The starting design was a 118-residue nanobody directed at a putative transcription regulator from Desulfovibrio ferrophilus that contains a helix-turn-helix domain.

Target sequence: MEKIIVNLCESLHLQKPNRQARLKAWMVTYGLESRELARAAGVSPQMMSMIISGRRAPRERIERLVQAGVPRELLPDPREGKRSSSSSIA

Starting nanobody: QVQLVETGGGLVQAGGSLRLSCATSGFILKLAEVGWYRQAPGKERELVASISNGGNIKYADSVKGRFTISRDNAKNTISLEMNSLKPDDTAVYYCNIRGIPRGDYNNWGQGTQVTVSS

Predicted complex (target, then binder):
């Protein structure tokens, strides 16, 4: 599943194949919109946008998305915000 | 949490029509294999119609051409349009999902009774 999504992104030249790009490609493949993910995670559209971009990675909400069917590897790692002494939004 | 609520059943004469509806919440509907099942008295529960998570639709042979399953992802509903109903269609009808980790074992609700009189 993820390999097919990555190949689609590469063939269409839409985005670099990073995590966010792979998540968006996966969403396109299944016709999913961010509002459907927001509903599943129980978050506002604004929070869902931040989760998709990786600016926020609330553990409990990430787990809700996994349980609702979103592959974990396509979601931000809650631990990535702790990896450096300087938090980075990129 | 996963919730599935069936409505739209009732008593109808043979040859009639009914439209069943299943309201869903607590999961991403598009990612699930979704289906309608039925159980007549003294029989095992059987699949009536399904939509796979890839979008493929399957019907039991006994209902092909008469029943139509559909999914409205914006409204989080699964529908079963039943036409040309026969007494053999009398059963409790259930919607259910597969392929989603959360709530799988508790997906069976109370169902909705469909009774087709001859």
């Amino acid at each position: 599943m993820e390999k097919i999504i990555v190949n689609l992104c590469e063939s269409l030249h839409l985005q670099k194949p990073n995590r966010q790009a792979r998540l968006k490609a996966w969403m396109v493949t299944y016709g999913l919109e961010s509002r459907e993910l927001a509903r599943a995670a129980g978050v506002s559209p604004q929070m869902m946008s931040m989760i998709i971009s990786g600016r926020r990675a609330p553990r409990e909400r990430i787990e809700r998305l996994v349980q609702a069917g979103v592959p974990r590897e396509l979601l931000p790692d809650p631990r990535e915000g702790k990896r450096s002494s300087s938090s980075s939004i990129a | 949490q996963v919730q599935l609520v069936e409505t739209g059943g009732g008593l109808v004469q043979a040859g009639g029509s009914l439209r069943l509806s299943c309201a869903t919440s607590g999961f991403i509907l598009k990612l699930a294999e979704v289906g309608w099942y039925r159980q007549a008295p003294g029989k095992e529960r059987e699949l009536v119609a399904s939509i796979s998570n890839g979008g493929n639709i399957k019907y039991a042979d006994s209902v092909k051409g008469r029943f139509t399953i559909s999914r409205d992802n914006a409204k989080n509903t699964i529908s079963l349009e039943m036409n040309s109903l026969k007494p053999d269609d009398t059963a409790v009808y259930y919607c259910n999902i597969r392929g989603i980790p959360r709530g799988d074992y508790n997906n069976w609700g109370q169902g909705t009774q469909v009774t087709v009189s001859s």

Numbering runs sequentially along each chain, not by an antibody scheme. The nanobody sat on the target mainly through CDR1. Its Ile28 lay against target Leu32, Ala40 and Ala68, its Leu31 against Trp26, Tyr30, Leu32 and Gly69, and its Lys30 paired with Glu36. From CDR3, Ile100 also met target Ala68.

All structures and binding effects here were computed, not measured, and are at best plausible estimates. Each round mutated the best nanobody so far, called the template.

## Round 1: Lys30Trp

In essence, Lys30Trp pushed predicted binding downward. This CDR1 lysine had formed a salt bridge with target Glu36 and a hydrogen bond to the Gly31 backbone. Tryptophan cannot supply that charge, which may explain why the variant had no reliable pose.

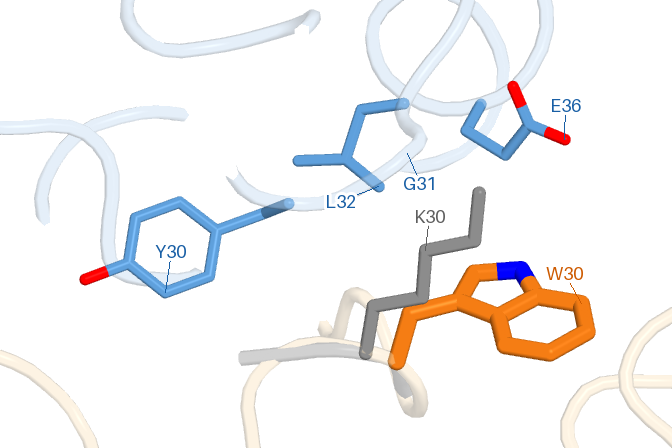
Lys30Trp near target Gly31 and Glu36, with the old side chain gray, the new one orange and target residues blue. Throughout, dashed lines are the polar contacts of just the one model drawn; a bond that most other predictions lack is treated as absent in the text.

## Round 2: Leu31Gly and Arg102Ser

Compared with the template, the binder carrying Leu31Gly and Arg102Ser lost predicted affinity. It could not be placed confidently. Removing leucine from target Trp26 and Tyr30 seemed the likelier cause, since Arg102 in CDR3 had only grazed target Gln67.

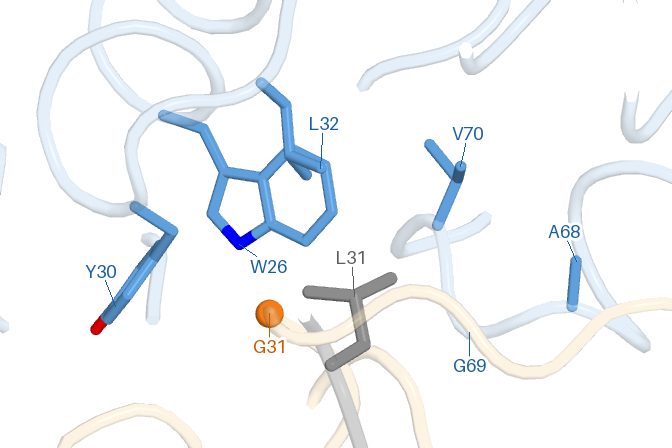
Leu31Gly beside target Trp26, Tyr30 and Leu32.

## Round 3: Leu31Val and Asn53Arg

Leu31Val and Asn53Arg together strengthened the modelled association, and both entered the template. Valine gave up target Leu32 but kept Trp26, Tyr30 and Gly69, suggesting that a compact hydrophobic group sufficed. Position 53, in CDR2, brushed target Tyr30 before and after. Neither mutation could be credited alone.

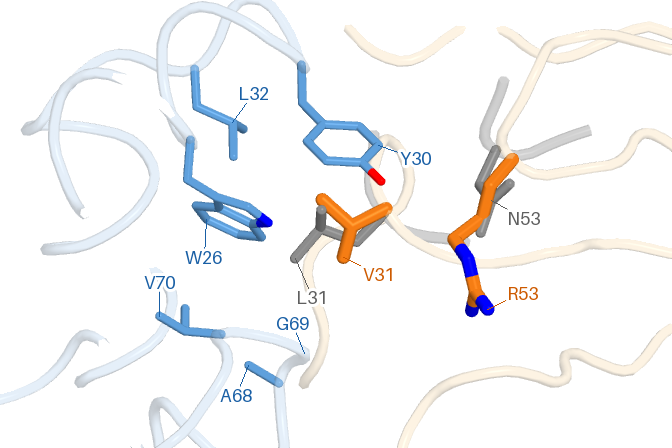
Leu31Val and Asn53Arg, with target Trp26, Tyr30 and Gly69.

## Round 4: Gly26Arg and Pro101Ala

Against the template, the Gly26Arg and Pro101Ala variant lost heavily on predicted affinity. No dependable pose emerged, although the glycine (CDR1) and proline (CDR3) had only skimmed target Ala68 and Val66, respectively. Both residue types influence backbone shape, so either loop may have been disturbed.

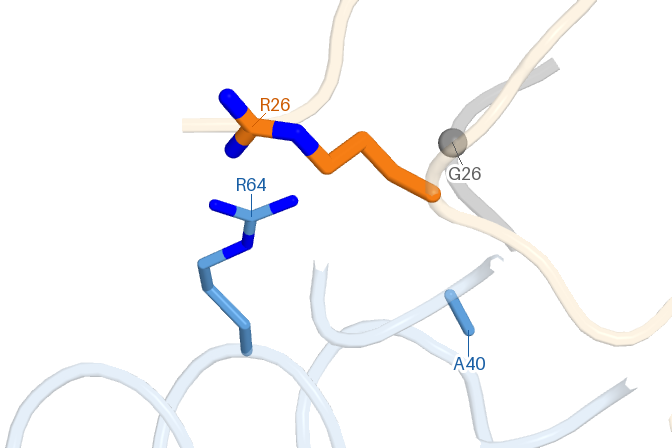
Gly26Arg with target Ala40 and Arg64.

## Round 5: Gly26Ser

Introducing Gly26Ser decreased computed affinity. Serine made no stable contact, and the pose shifted. Binder Phe27 moved onto target Leu32, Glu36 and Leu37, while Ile28 lost Ala40 and its backbone hydrogen bond to Ala68, and Lys30 lost its bond to Gly31. The new packing apparently failed to compensate.

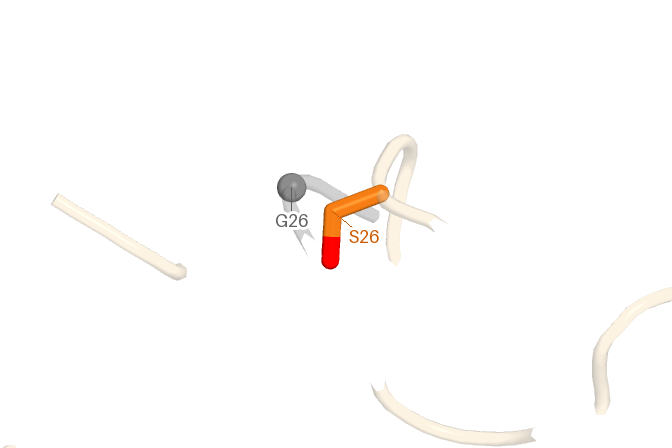
Gly26Ser, with the old binder laid onto the new pose.

## Round 6: Val31Leu, Ile100Thr and Pro101Gly

The combination of Val31Leu, Ile100Thr and Pro101Gly was predicted to hurt binding. Leucine regained target Leu32, but threonine only grazed Gly69, where isoleucine had packed, and glycine lost the faint contact with Val66. A looser, less hydrophobic CDR3 may have contributed.

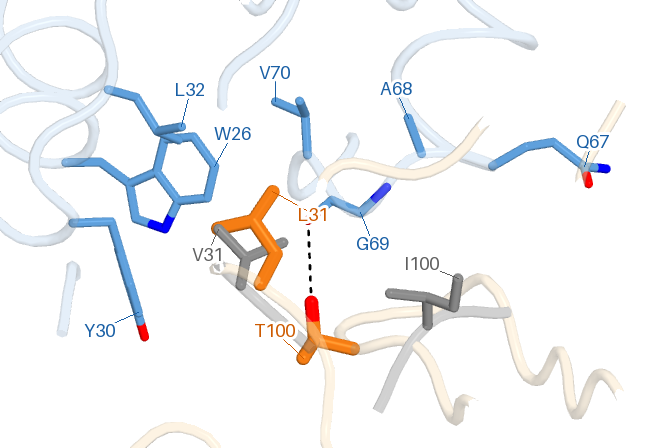
Val31Leu and Ile100Thr, with target Trp26, Leu32 and Gly69.

## Round 7: Arg102Tyr

Arg102Tyr left predicted binding essentially where it was, and was not kept. Arginine had packed against target Gln67 in this template, whereas tyrosine scarcely reached it, suggesting that this contact contributed little.

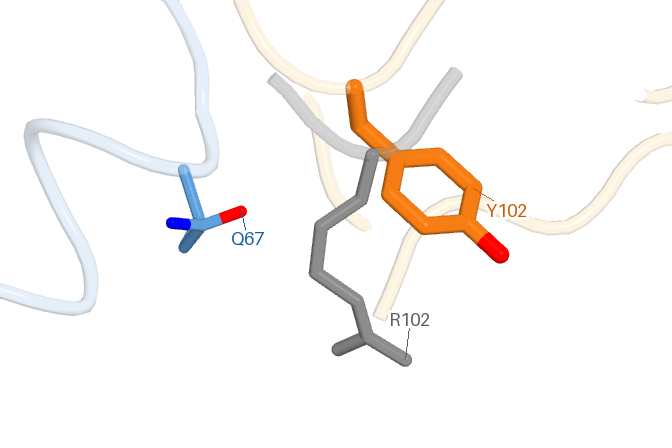
Arg102Tyr beside target Gln67.

## Round 8: Ile28Lys

The binder carrying Ile28Lys showed a large loss of predicted affinity. Isoleucine had rested on target Ala40 and Ala68, its backbone bonded to the latter. Lysine gave no trustworthy pose, probably because this nonpolar patch accommodates a charge poorly.

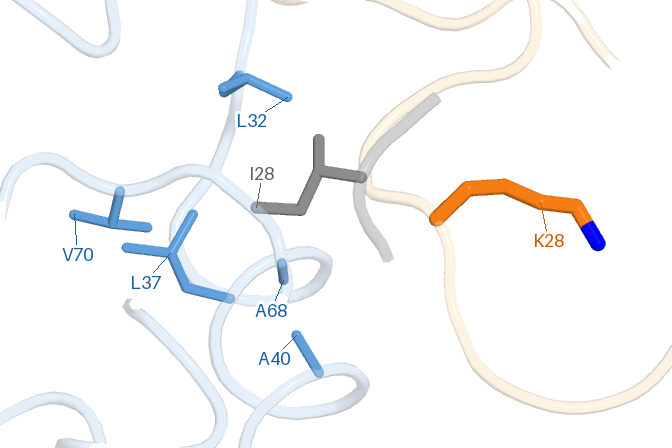
Ile28Lys among target Leu32, Leu37, Ala40 and Ala68.

## Round 9: Gly26Tyr and Pro101Trp

Relative to the template, Gly26Tyr with Pro101Trp greatly weakened the modelled association. Large rings replaced residues that had lightly touched target Ala68 and Val66, and the pose became uncertain. Crowding or altered loop shape at either site could have been responsible.

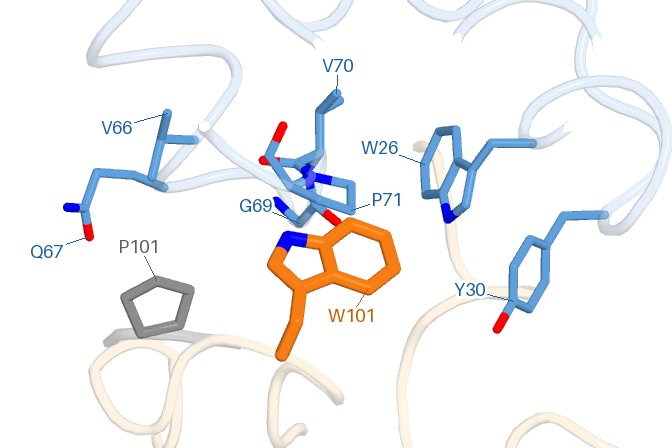
Pro101Trp near target Trp26, Tyr30 and Pro71, with the variant laid onto the earlier pose.

## Round 10: Gly26Ala

The Gly26Ala variant fell far behind the template on predicted affinity. A single added methyl group left no convincing pose. Glycine's marginal contact with target Ala68 could not explain this, so CDR1 may have needed a backbone conformation that glycine adopts most easily.

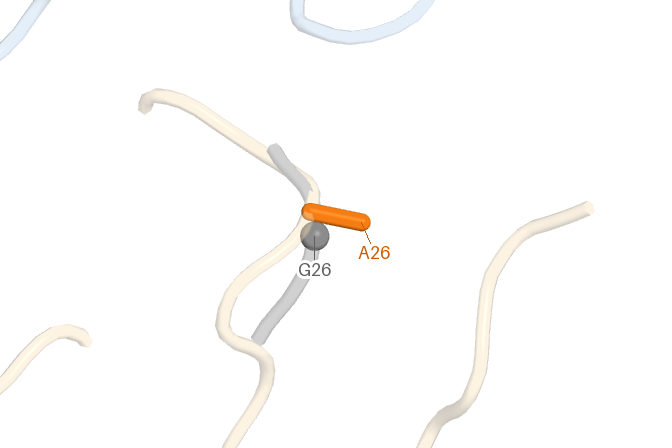
Gly26Ala, with no target residue close enough to be drawn.

## Round 11: Ile28Leu

Introducing Ile28Leu increased computed affinity and produced a new template. Leucine retained the packing and backbone hydrogen bond with target Ala68, and exchanged Ala40 for Leu32. Branching one carbon farther from the backbone presumably fitted this hydrophobic patch better.

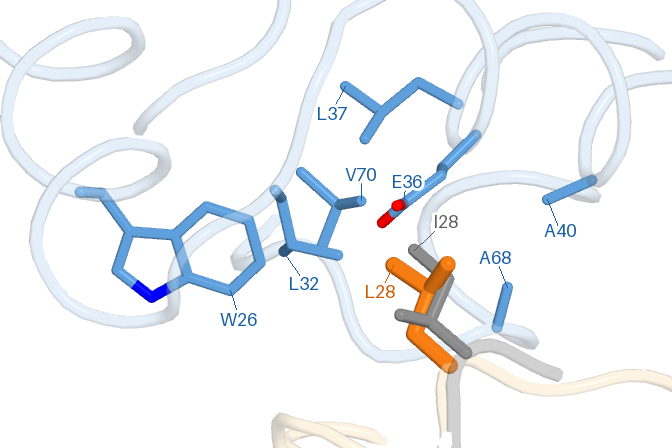
Ile28Leu among target Leu32, Ala40 and Ala68.

## Round 12: Gly26Trp, Leu28Phe and Val31Ser

Together, Gly26Trp, Leu28Phe and Val31Ser were predicted to hurt binding severely. The binder could no longer be positioned reliably. It had lost the glycine, gained a ring where leucine met target Leu32 and Ala68, and become polar where valine met Trp26 and Tyr30. Any of these might have been costly.

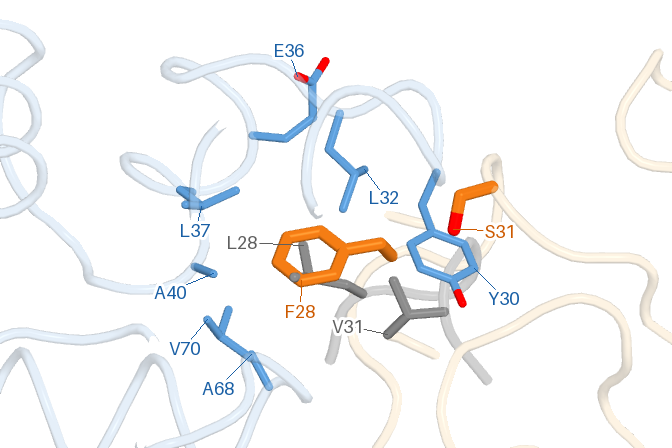
Leu28Phe and Val31Ser, with target Tyr30, Leu32 and Ala68.

## Round 13: Arg53His, Pro101Phe and Arg102Asn

Arg53His, Pro101Phe and Arg102Asn pushed predicted binding upward, and all were carried forward. Histidine lay on target Tyr30, as arginine had. Proline had packed on target Gly69, whereas phenylalanine reached Trp26, Tyr30 and Pro71, a ring-rich surface suited to an aromatic partner.

Asparagine gave up arginine's salt bridge with target Glu63 and its packing on Gln67, but hydrogen-bonded to the backbones of Val66 and Val70. Binder Leu28 also gained target Glu36, and Tyr105 gained Gln67. The new CDR3 contacts plausibly explained the improvement, though no mutation was tested alone.

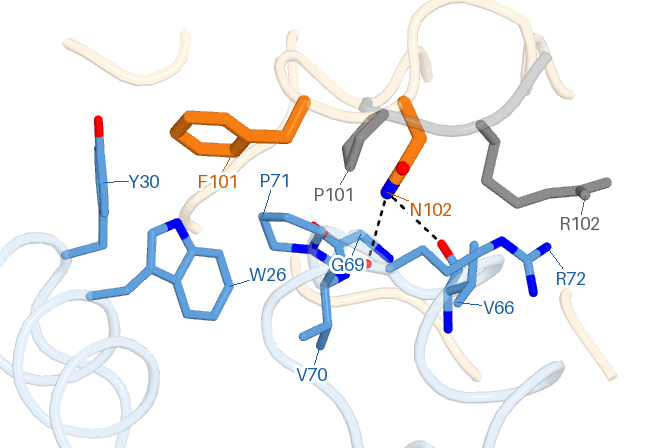
Arg102Asn and Pro101Phe, with target Trp26, Tyr30, Val66, Val70 and Pro71.

## Round 14: Phe27Tyr

The binder carrying Phe27Tyr showed about the same predicted affinity, so the template stood. This CDR1 ring added target Gly69 to its contacts with Gln67 and Ala68, while binder Asn102 lost its bond to Val70. These differences were apparently minor or offsetting.

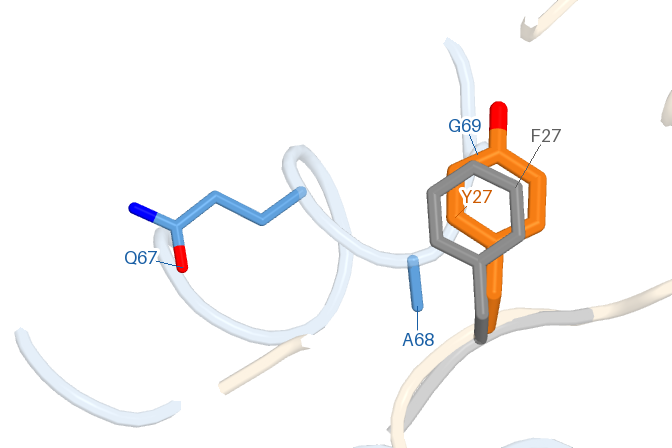
Phe27Tyr beside target Gln67, Ala68 and Gly69.

## Round 15: Gly26Val

Gly26Val weakened the modelled association. Like glycine, valine only brushed target Ala40 and Ala68. Binder Asn102 again lost its bond to target Val70, but that had been tolerated in the previous round, so backbone strain seemed a likelier cause.

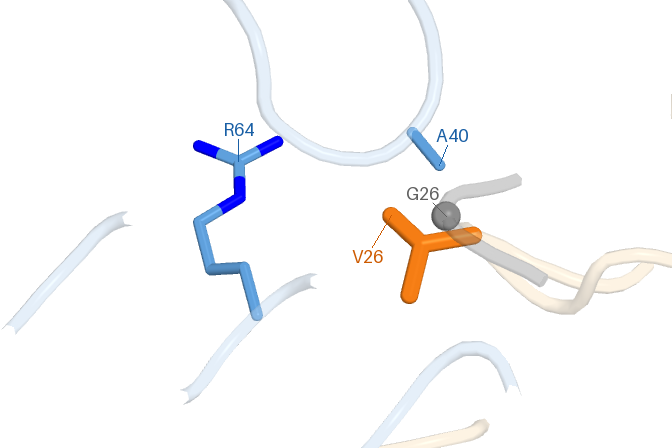
Gly26Val with target Ala40 and Arg64.

## Round 16: Val31Tyr

Against the template, the Val31Tyr variant lost badly on predicted affinity. It yielded no credible pose. Tyrosine was probably too bulky for the space valine had occupied against target Trp26, Tyr30 and Gly69.

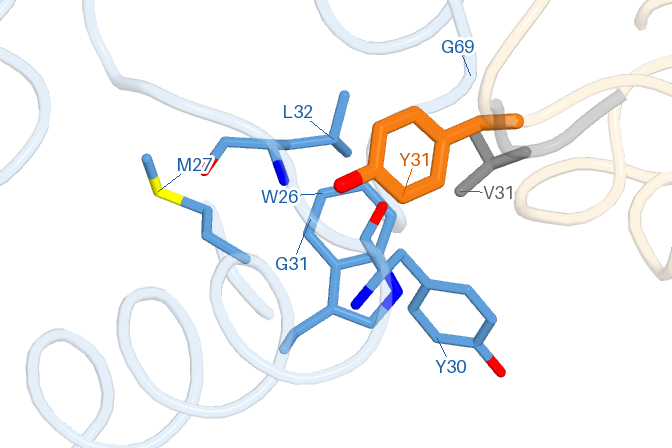
Val31Tyr near target Trp26, Tyr30 and Gly69, with the variant laid onto the earlier pose.

## Round 17: Gly103Glu

Introducing Gly103Glu increased computed affinity, and it joined the template. Neither residue at this CDR3 position steadily touched the target, but neighbouring Asn102 switched a hydrogen bond from the backbone of target Val70 to that of Gln67. The benefit may have come indirectly, through loop shape.

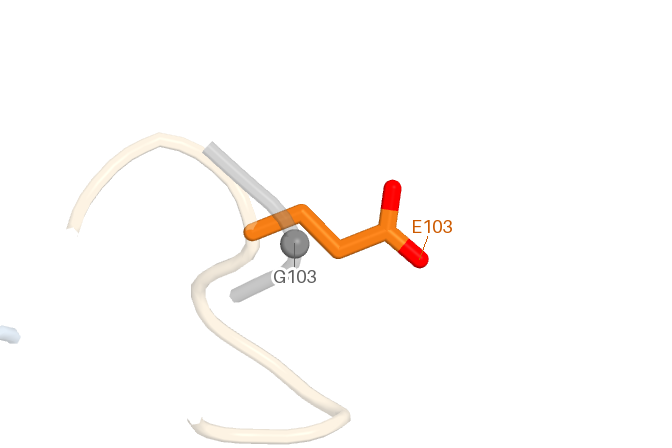
Gly103Glu, with no target residue close enough to be drawn.

## Round 18: Phe27Leu, Glu33Asn and Ile57Thr

Phe27Leu, Glu33Asn and Ile57Thr were jointly predicted to help binding, and were retained. Position 27 grazed target Gln67 and Ala68 before and after, while positions 33 (CDR1) and 57 (CDR2) made no lasting contact. Binder Val2 left target Gln67, and Tyr105 lost a hydrogen bond to Glu63. The contacts did not explain the gain.

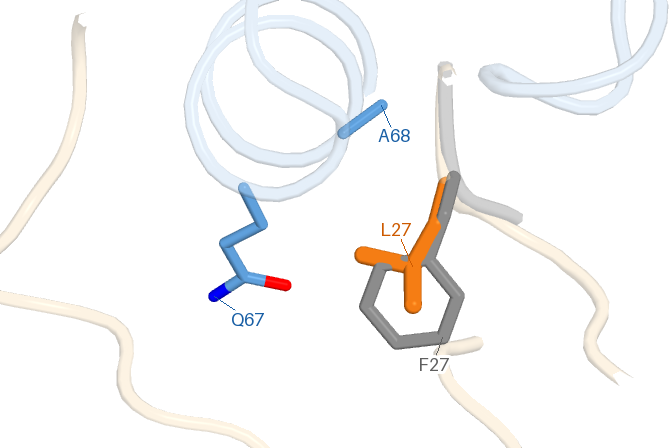
Phe27Leu beside target Gln67 and Ala68.

## What the predictions favored

The design from round 18 was the best overall, with a confidently modelled interface and far stronger predicted binding than the starting nanobody.

Final nanobody: QVQLVETGGGLVQAGGSLRLSCATSGLLLKVANVGWYRQAPGKERELVASISHGGNTKYADSVKGRFTISRDNAKNTISLEMNSLKPDDTAVYYCNIRGIFNEDYNNWGQGTQVTVSS

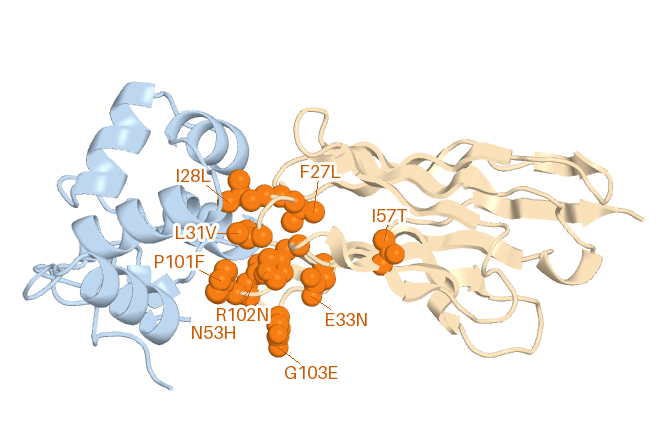
The final complex, with the target pale blue, the binder pale orange and side chains that differ from the start as orange spheres.

In CDR1, the predictions favored leucine at position 28, covering target Leu32, Glu36, Leu37, Ala40 and Ala68 and bonded to Ala68 through its backbone. They also favored a positive lysine at 30, pairing with target Glu36 and the Gly31 backbone, and a compact valine at 31 against Trp26, Tyr30 and Gly69.

In CDR3, the preferred arrangement placed aromatic Phe101 on target Trp26, Tyr30 and Pro71, polar Asn102 on the backbones of Val66 and Gln67, and Tyr105 against Gln67. The first two were introduced together, so their separate worth remained unknown. Glu103 appeared to help without direct contact.

The predictions argued against a charge at binder position 28, a large ring at 30 or 31, and any replacement of Gly26. That glycine hardly touched the target, yet every variant lacking it was predicted to bind less well.